# Designing a minibinder for a transglutaminase-like protein

The target is a transglutaminase-like superfamily protein from Eubacteriales.

Target sequence: MQDIYKIAAAFRSAIEEAIRNGEIRKMASFPMGCCGMASDLLQRYLFEQDVFTWYMSGRYGYGVNGESHAWLETMDGTVVDITGDQYKYKKLRFTEPVYVGLRTNGFHDKFELDEPKAYSREDDPFGGNHEFDLRYEVVMRYMKKCM

Starting binder: MDRSERERLKFIARKVLTLPLEERIAKLLELVEKNEFDPSDVSVVENEEDSFSFVIFFEGKDYYVYASPGKAAVIELN

The two are predicted to dock like this:
Amino acid sequence: MQDIYKIAAAFRSAIEEAIRNGEIRKMASFPMGCCGMASDLLQRYLFEQDVFTWYMSGRYGYGVNGESHAWLETMDGTVVDITGDQYKYKKLRFTEPVYVGLRTNGFHDKFELDEPKAYSREDDPFGGNHEFDLRYEVVMRYMKKCM
Amino acid sequence: MDRSERERLKFIARKVLTLPLEERIAKLLELVEKNEFDPSDVSVVENEEDSFSFVIFFEGKDYYVYASPGKAAVIELN
Repeated sequence: MQDIYKIAAAFRSAIEEAIRNGEIRKMASFPMGCCGMASDLLQRYLFEQDVFTWYMSGRYGYGVNGESHAWLETMDGTVVDITGDQYKYKKLRFTEPVYVGLRTNGFHDKFELDEPKAYSREDDPFGGNHEFDLRYEVVMRYMKKCM
Repeated sequence: MDRSERERLKFIARKVLTLPLEERIAKLLELVEKNEFDPSDVSVVENEEDSFSFVIFFEGKDYYVYASPGKAAVIELN
């Protein structure tokens, strides 16, 4: 568990540094609006580290006022969430920038879950997959600086 | 075999497929164990540049696990 927290924290720091240096403009509002993209990036990193994870996503509430969120869970169901603090000022409040722990915490267990997704990635040189690859390479440069 | 088990087997096959041919068998056995399967129950079927497959005996049944670029599957054998 401590190893996964350190990895998640380092990965979030790498994203933040890349954004600070202007290298990922699409995520400039991080963590706001970035839960899916950040989770996808981290899931790829963990795949490369031989770590199986579930991509979790879900909704809380109804209609146009509903909230959606995404995060990862390890094989044993441990939540790994590096964008939960985007809810810092919302009614469904969560303040931890990096959370590793149980889903039954009064926040993650509020979401009605979509079907969890294992890592599945296809190369697409003409679409969003290409931009994802570029962002991943940028984040990895900052990860390697911390190593 | 539940969904978690199927997805972990597909994960193993996909990850192994990313490696050079000569490194695949050792990595397979490592990942099988890390993902709570028994390495002694695994037999490699195909190890080619663009495909990798194995059979695993699990809970009294044999399962064929296959990966190639862009796809992976787990098939129960009778």

All structures and binding changes described here are computed predictions, not experimental observations.

## Around the target's F52 and W54

What does N to L at position 35 do? The binder's N35, on helix 2, only grazes the target's F52 and M75. Predicted binding is much stronger, and this mutant becomes the current lead. L35 packs against M75, probably because leucine suits this nonpolar patch better than an amide does.

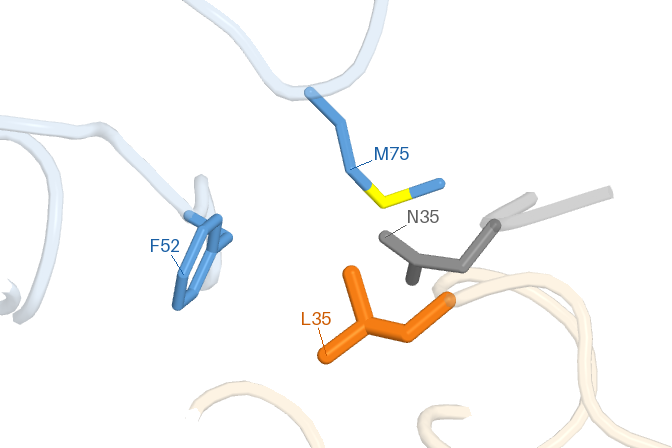
N to L at position 35 beside F52 and M75, with the old side chain gray, the new one orange and target residues blue. Only one of the repeated predictions is pictured each time, with dashes for its possible hydrogen bonds; the discussion ignores those that don't recur across predictions.

What about R to Y at position 3? On helix 1, R3 lies against the target's W54, forms a salt bridge with E115 and hydrogen-bonds to the P116 backbone. Predicted binding is about the same, so the current lead stays. Y3 keeps the packing and backbone bond, and a hydrogen bond to E115 may compensate for the lost salt bridge.

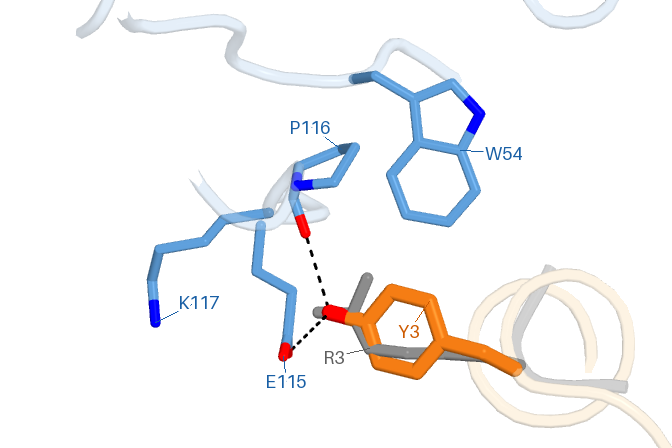
R to Y at position 3, with the target's W54, E115 and P116.

What if R to Y at position 3 comes with K to R at position 15? K15 touches the target's F47, bonds to the E48 backbone and pairs with D50. The combination is predicted to boost binding, and both mutations enter the current lead. R15 keeps those contacts and adds packing against E48. Since Y3 alone changes little, the arginine probably supplies the gain.

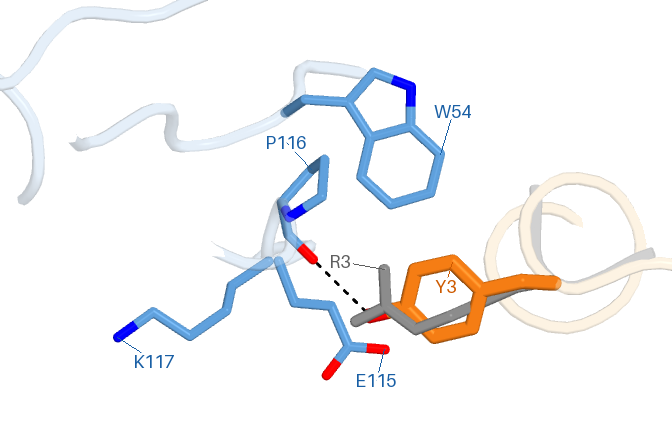
R to Y at position 3 in the double mutant, near the target's W54, E115 and P116.

How do Y to E at position 3 and R to Q at position 14 fare? Y3 rests on the target's W54 and E115, while R14 touches F47 and S120 and forms salt bridges with E122 and D123. Predicted binding is weaker, and the pair is dropped. E3 leaves W54 and puts a negative charge near E115; Q14 bonds to the R121 backbone but loses both salt bridges. Either could be responsible.

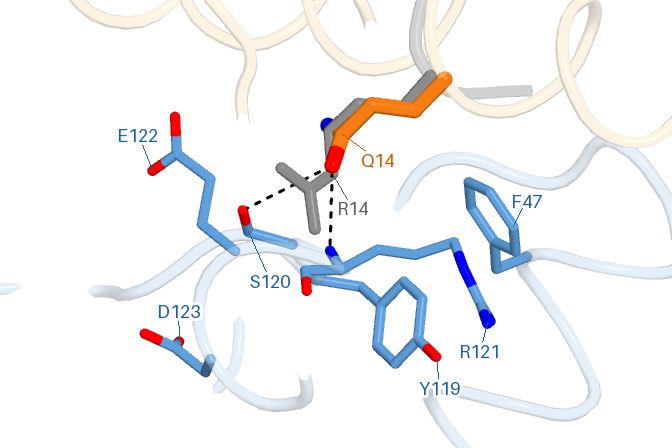
R to Q at position 14, with the target's F47 and Y119 through D123.

What follows from L to N at position 35 with E to I at position 36? Both original residues touch the target's M75, and L35 now reaches F52 too. The mutations are predicted to diminish binding and are not kept. I36 still meets M75, but N35 makes scant contact, so undoing the earlier leucine gain is the likelier cause.

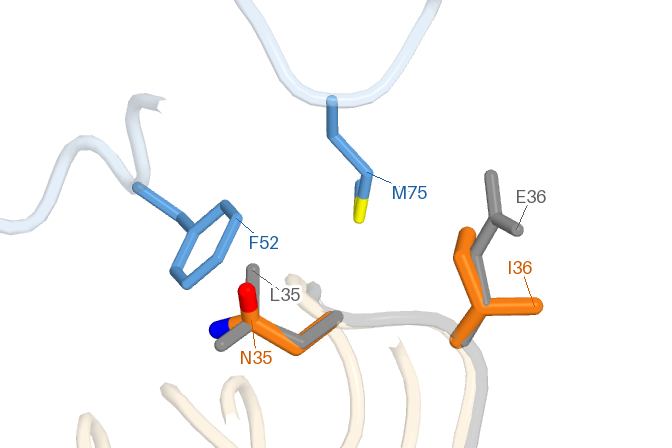
L to N at position 35 and E to I at position 36, beside the target's F52 and M75.

## The target's F47 to F52 stretch and its flanks

What happens with F to Y at position 11? F11 sits among the target's F47, D50, V51 and F52. Predicted binding is much weaker, so F11 stays. Y11 hydrogen-bonds to the V51 backbone but loses packing against D50 and V51. The added hydroxyl seems to displace the ring from a snug site, showing that a new hydrogen bond need not pay off.

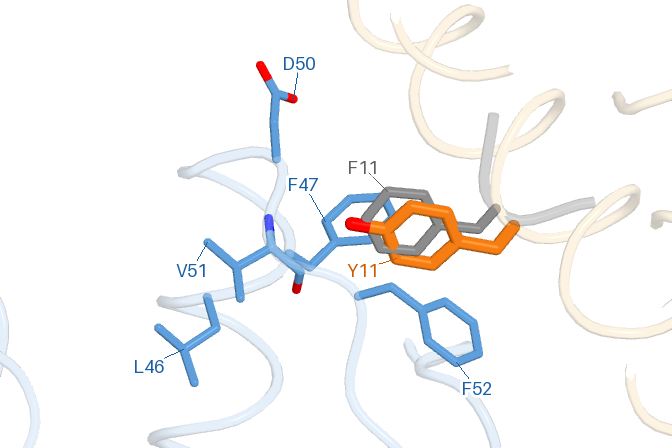
F to Y at position 11, with the target's F47, D50, V51 and F52.

How about Y to F at position 3 with R to I at position 15? Y3 contacts the target's W54, E115 and P116; R15 contacts F47, E48 and D50. This mutant is predicted to diminish binding sharply and is set aside. F3 retains only W54, and I15 packs against F47 and D50 without a hydrogen bond or salt bridge. Polar losses at either position could explain the drop.

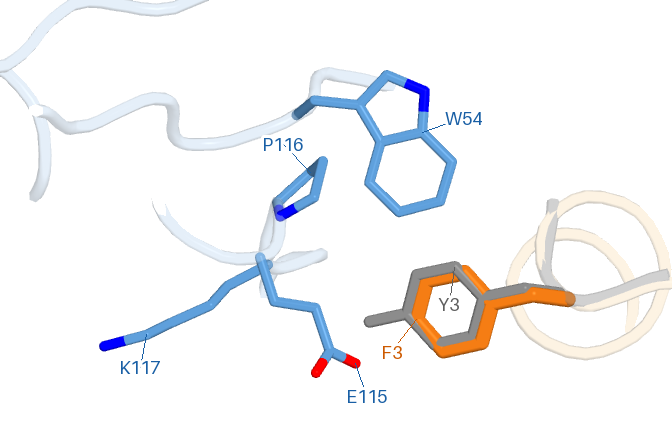
Y to F at position 3, near the target's W54, E115 and P116.

What do E to L at position 7 and S to V at position 68 do? E7 packs against the target's W54 and A118, while S68, on strand 3, has no lasting contact. Predicted binding is weaker, and neither is retained. L7 trades A118 for F52, and V68 stays clear of the target. The binder's R14 also loses its salt bridge to E122, which may contribute, though neither mutation can be singled out.

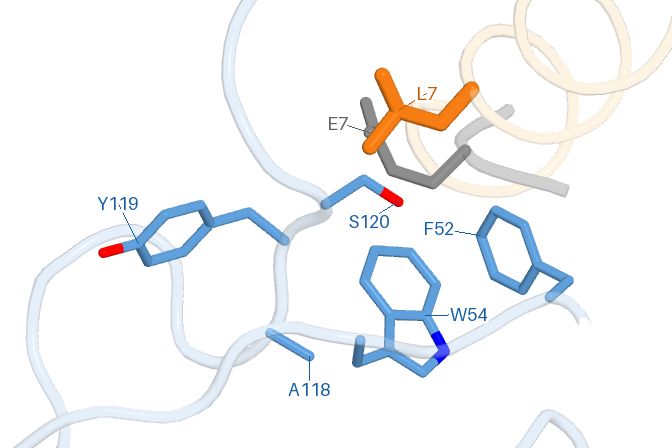
E to L at position 7, with the target's F52, W54 and A118.

And E to P at position 7 with R to Y at position 14? E7 meets the target's W54 and A118, and R14 pairs with E122 and D123. Predicted binding falls steeply, leaving the current lead in place. P7 touches F52 and W54, while Y14 touches F47 and R121 but cannot form salt bridges. Proline may also distort helix 1, as the binder's Y3 loses E115 and P116.

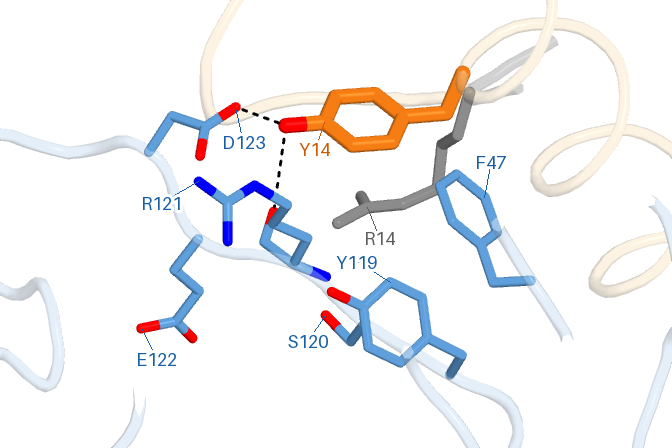
R to Y at position 14, with the target's F47 and Y119 through D123.

What does R to Y at position 15 do alone? R15 lies along the target's F47 and E48, bonding to the E48 backbone and pairing with D50. The mutation is predicted to diminish binding greatly and is discarded. Y15 packs against all three but makes neither polar link, suggesting that bulk cannot replace them, even though the binder's K34 gains a salt bridge to D50.

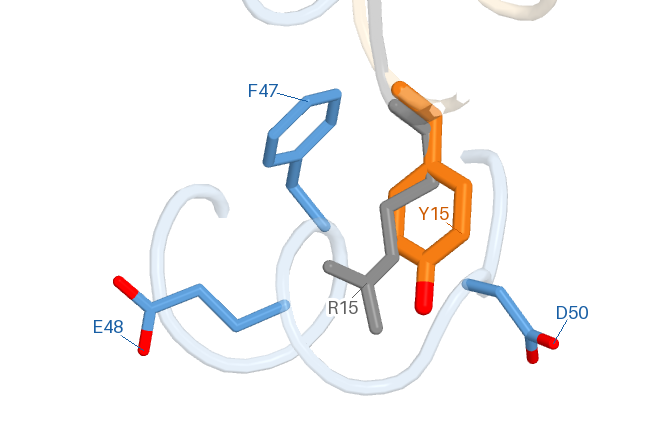
R to Y at position 15, beside the target's F47, E48 and D50.

## The edges near the target's M75 and D123

How do E to G at position 36 and G to V at position 70 fare? Both are in binder loops, where E36 touches the target's M75 and G70 has no persistent partner. Predicted binding is stronger, and this mutant becomes the current lead. G36 gives up M75, and V70 only brushes E122 and D123. These contacts do not explain the gain, and neither mutation can be credited separately.

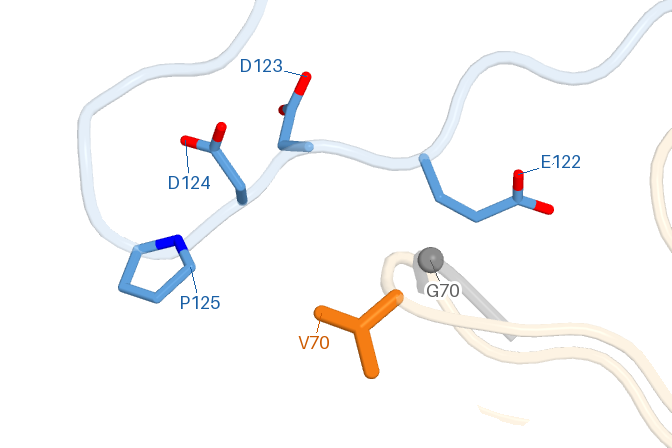
G to V at position 70, near the target's E122 through P125.

What about L to Q at position 35? L35 packs against the target's F52 and M75. Glutamine is predicted to diminish binding, so leucine remains. Q35 only skims D50, F52 and M75. Like asparagine, it is probably too polar for this patch.

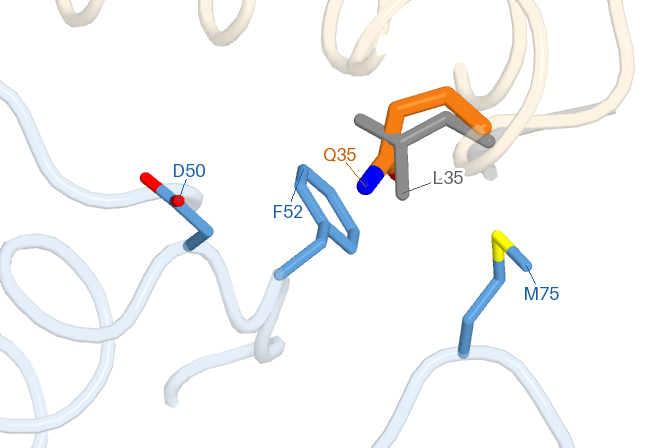
L to Q at position 35, with the target's D50, F52 and M75.

What comes of P to K at position 69? P69 shares a backbone-to-backbone hydrogen bond with the target's D123. Predicted binding is essentially unchanged, and the mutation is not adopted. K69 keeps that bond, which needs no particular side chain, and gains no salt bridge.

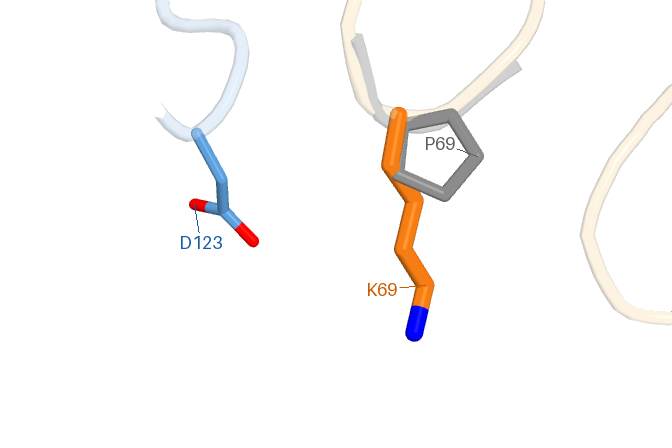
P to K at position 69, next to the target's D123.

## Around the target's D50

How does R to N at position 15 fare with K to R at position 27? Both original residues form salt bridges with the target's D50. Predicted binding is far weaker, and the pair is dropped. R27 keeps its bridge but no longer packs against D50. N15 hydrogen-bonds to D50 and the F47 backbone but loses E48. Its short reach and missing charge are plausible causes.

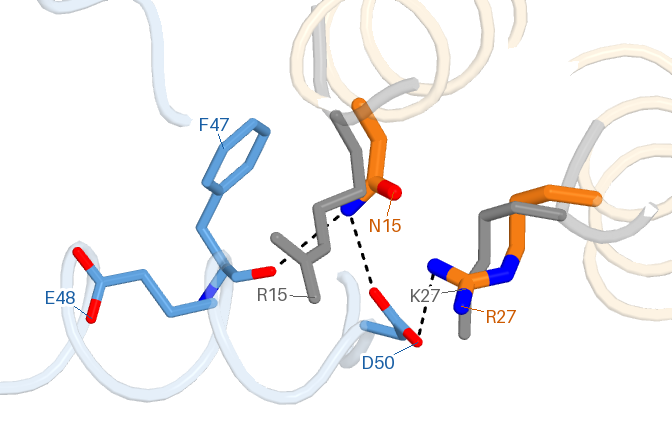
R to N at position 15 and K to R at position 27, with the target's F47, E48 and D50.

What about R to W at position 15 with K to E at position 71? R15 spans the target's F47, E48 and D50, while K71 lightly touches E122. The pair is predicted to diminish binding severely and is not kept. The model cannot place this mutant reliably, so its contacts are unknown. Both mutations remove positive charge near acidic residues, which may matter.

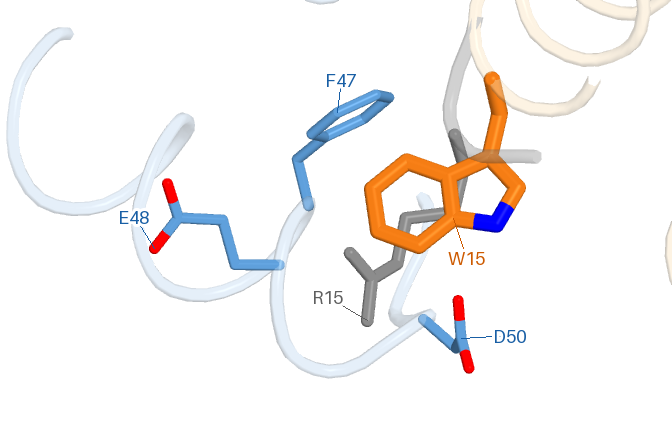
R to W at position 15, with the target's F47, E48 and D50.

And R to D at position 15 with K to M at position 34? R15 pairs with the target's D50, and K34 bonds to that residue's backbone. Predicted binding is much weaker, so the current lead stands. Again, no dependable bound arrangement emerges. D15 might repel D50, and methionine cannot make lysine's side-chain hydrogen bond.

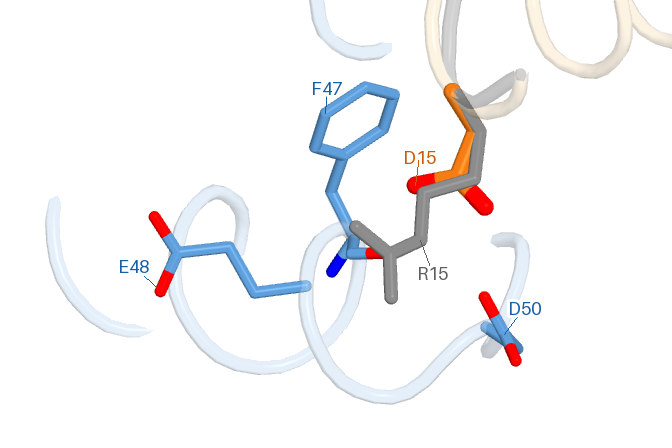
R to D at position 15, overlaid on the earlier design's pose beside the target's F47, E48 and D50.

## Helix 1 and the binder's sheet

What do E to P at position 7 and E to K at position 30 do? E7 touches the target's F52, W54 and A118, while E30 sits near the like-charged D50. They are predicted to diminish binding markedly, and neither is retained. K30 finds no stable partner, and P7 loses A118. As in the earlier P7 mutant, the binder's Y3 loses E115 and P116, suggesting that proline disturbs the helix.

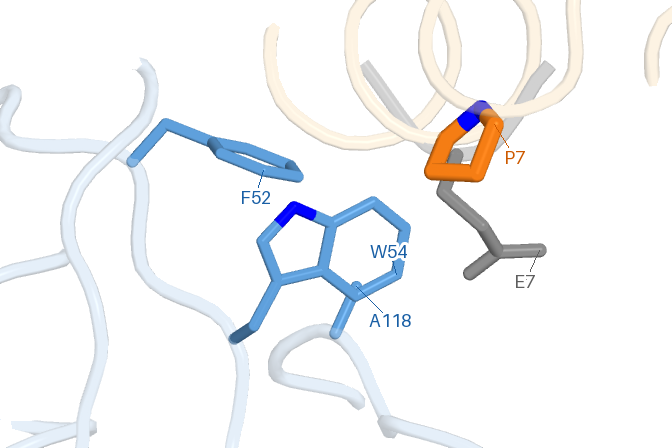
E to P at position 7, with the target's F52, W54 and A118.

What happens with R to W at position 8? R8 rests against the target's F52 and M75. Predicted binding holds about steady, and R8 is kept. W8 touches the same two residues, so its ring apparently offers little beyond arginine's long side chain.

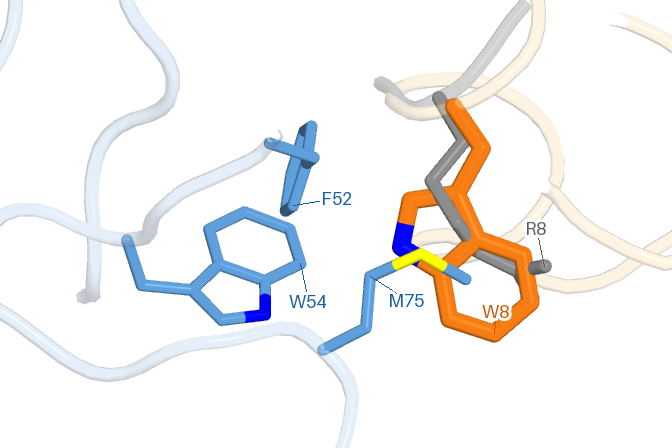
R to W at position 8, beside the target's F52, W54 and M75.

What does S to K at position 68 do? S68 makes only faint contact with the target's E122. Predicted binding is much weaker, and the mutation is rejected. K68 has no consistent target contact, so the contacts leave this large drop unexplained.

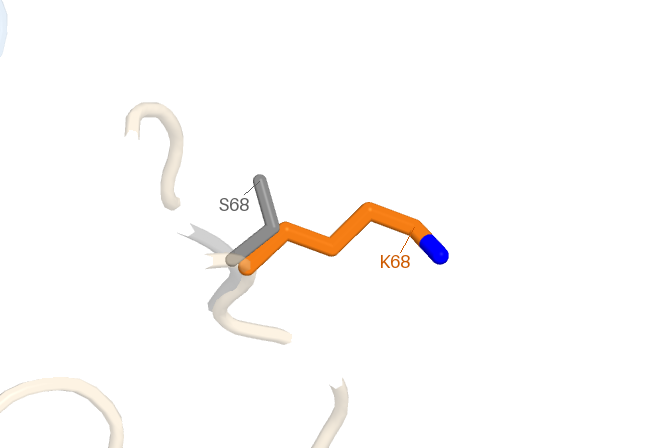
S to K at position 68, with no target residue close enough to draw.

## What the target wants from a binder

The best design carries Y3, R15, L35, G36 and V70. It has a confidently modelled interface and much stronger predicted binding than the starting binder.

Final binder: MDYSERERLKFIARRVLTLPLEERIAKLLELVEKLGFDPSDVSVVENEEDSFSFVIFFEGKDYYVYASPVKAAVIELN

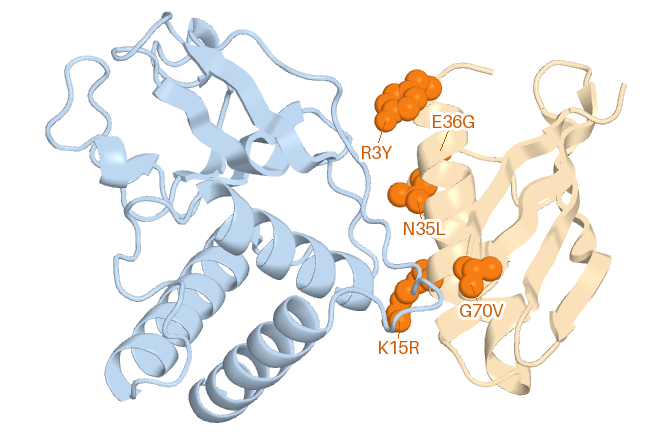
The final complex, with the target pale blue, the binder pale orange and side chains that differ from the start as orange spheres.

The predictions favor a nonpolar center: phenylalanine at binder position 11 between the target's F47 and F52, and leucine at 35 against F52 and M75. Around it, they favor long, positive side chains facing acidic residues, above all R15 at the target's D50. The binder's K27 also pairs with D50, and its R14 with E122, though neither is mutated alone.

Position 3 accepts arginine or tyrosine, both able to pack on the target's W54 and bond to the P116 backbone. Position 8 tolerates tryptophan and position 69 lysine, while G36 and V70 are supported only as a pair.

The predictions argue against tyrosine at 11, amides at 35, uncharged or acidic residues at 15, lysine at 68 and, probably, proline at 7 within helix 1.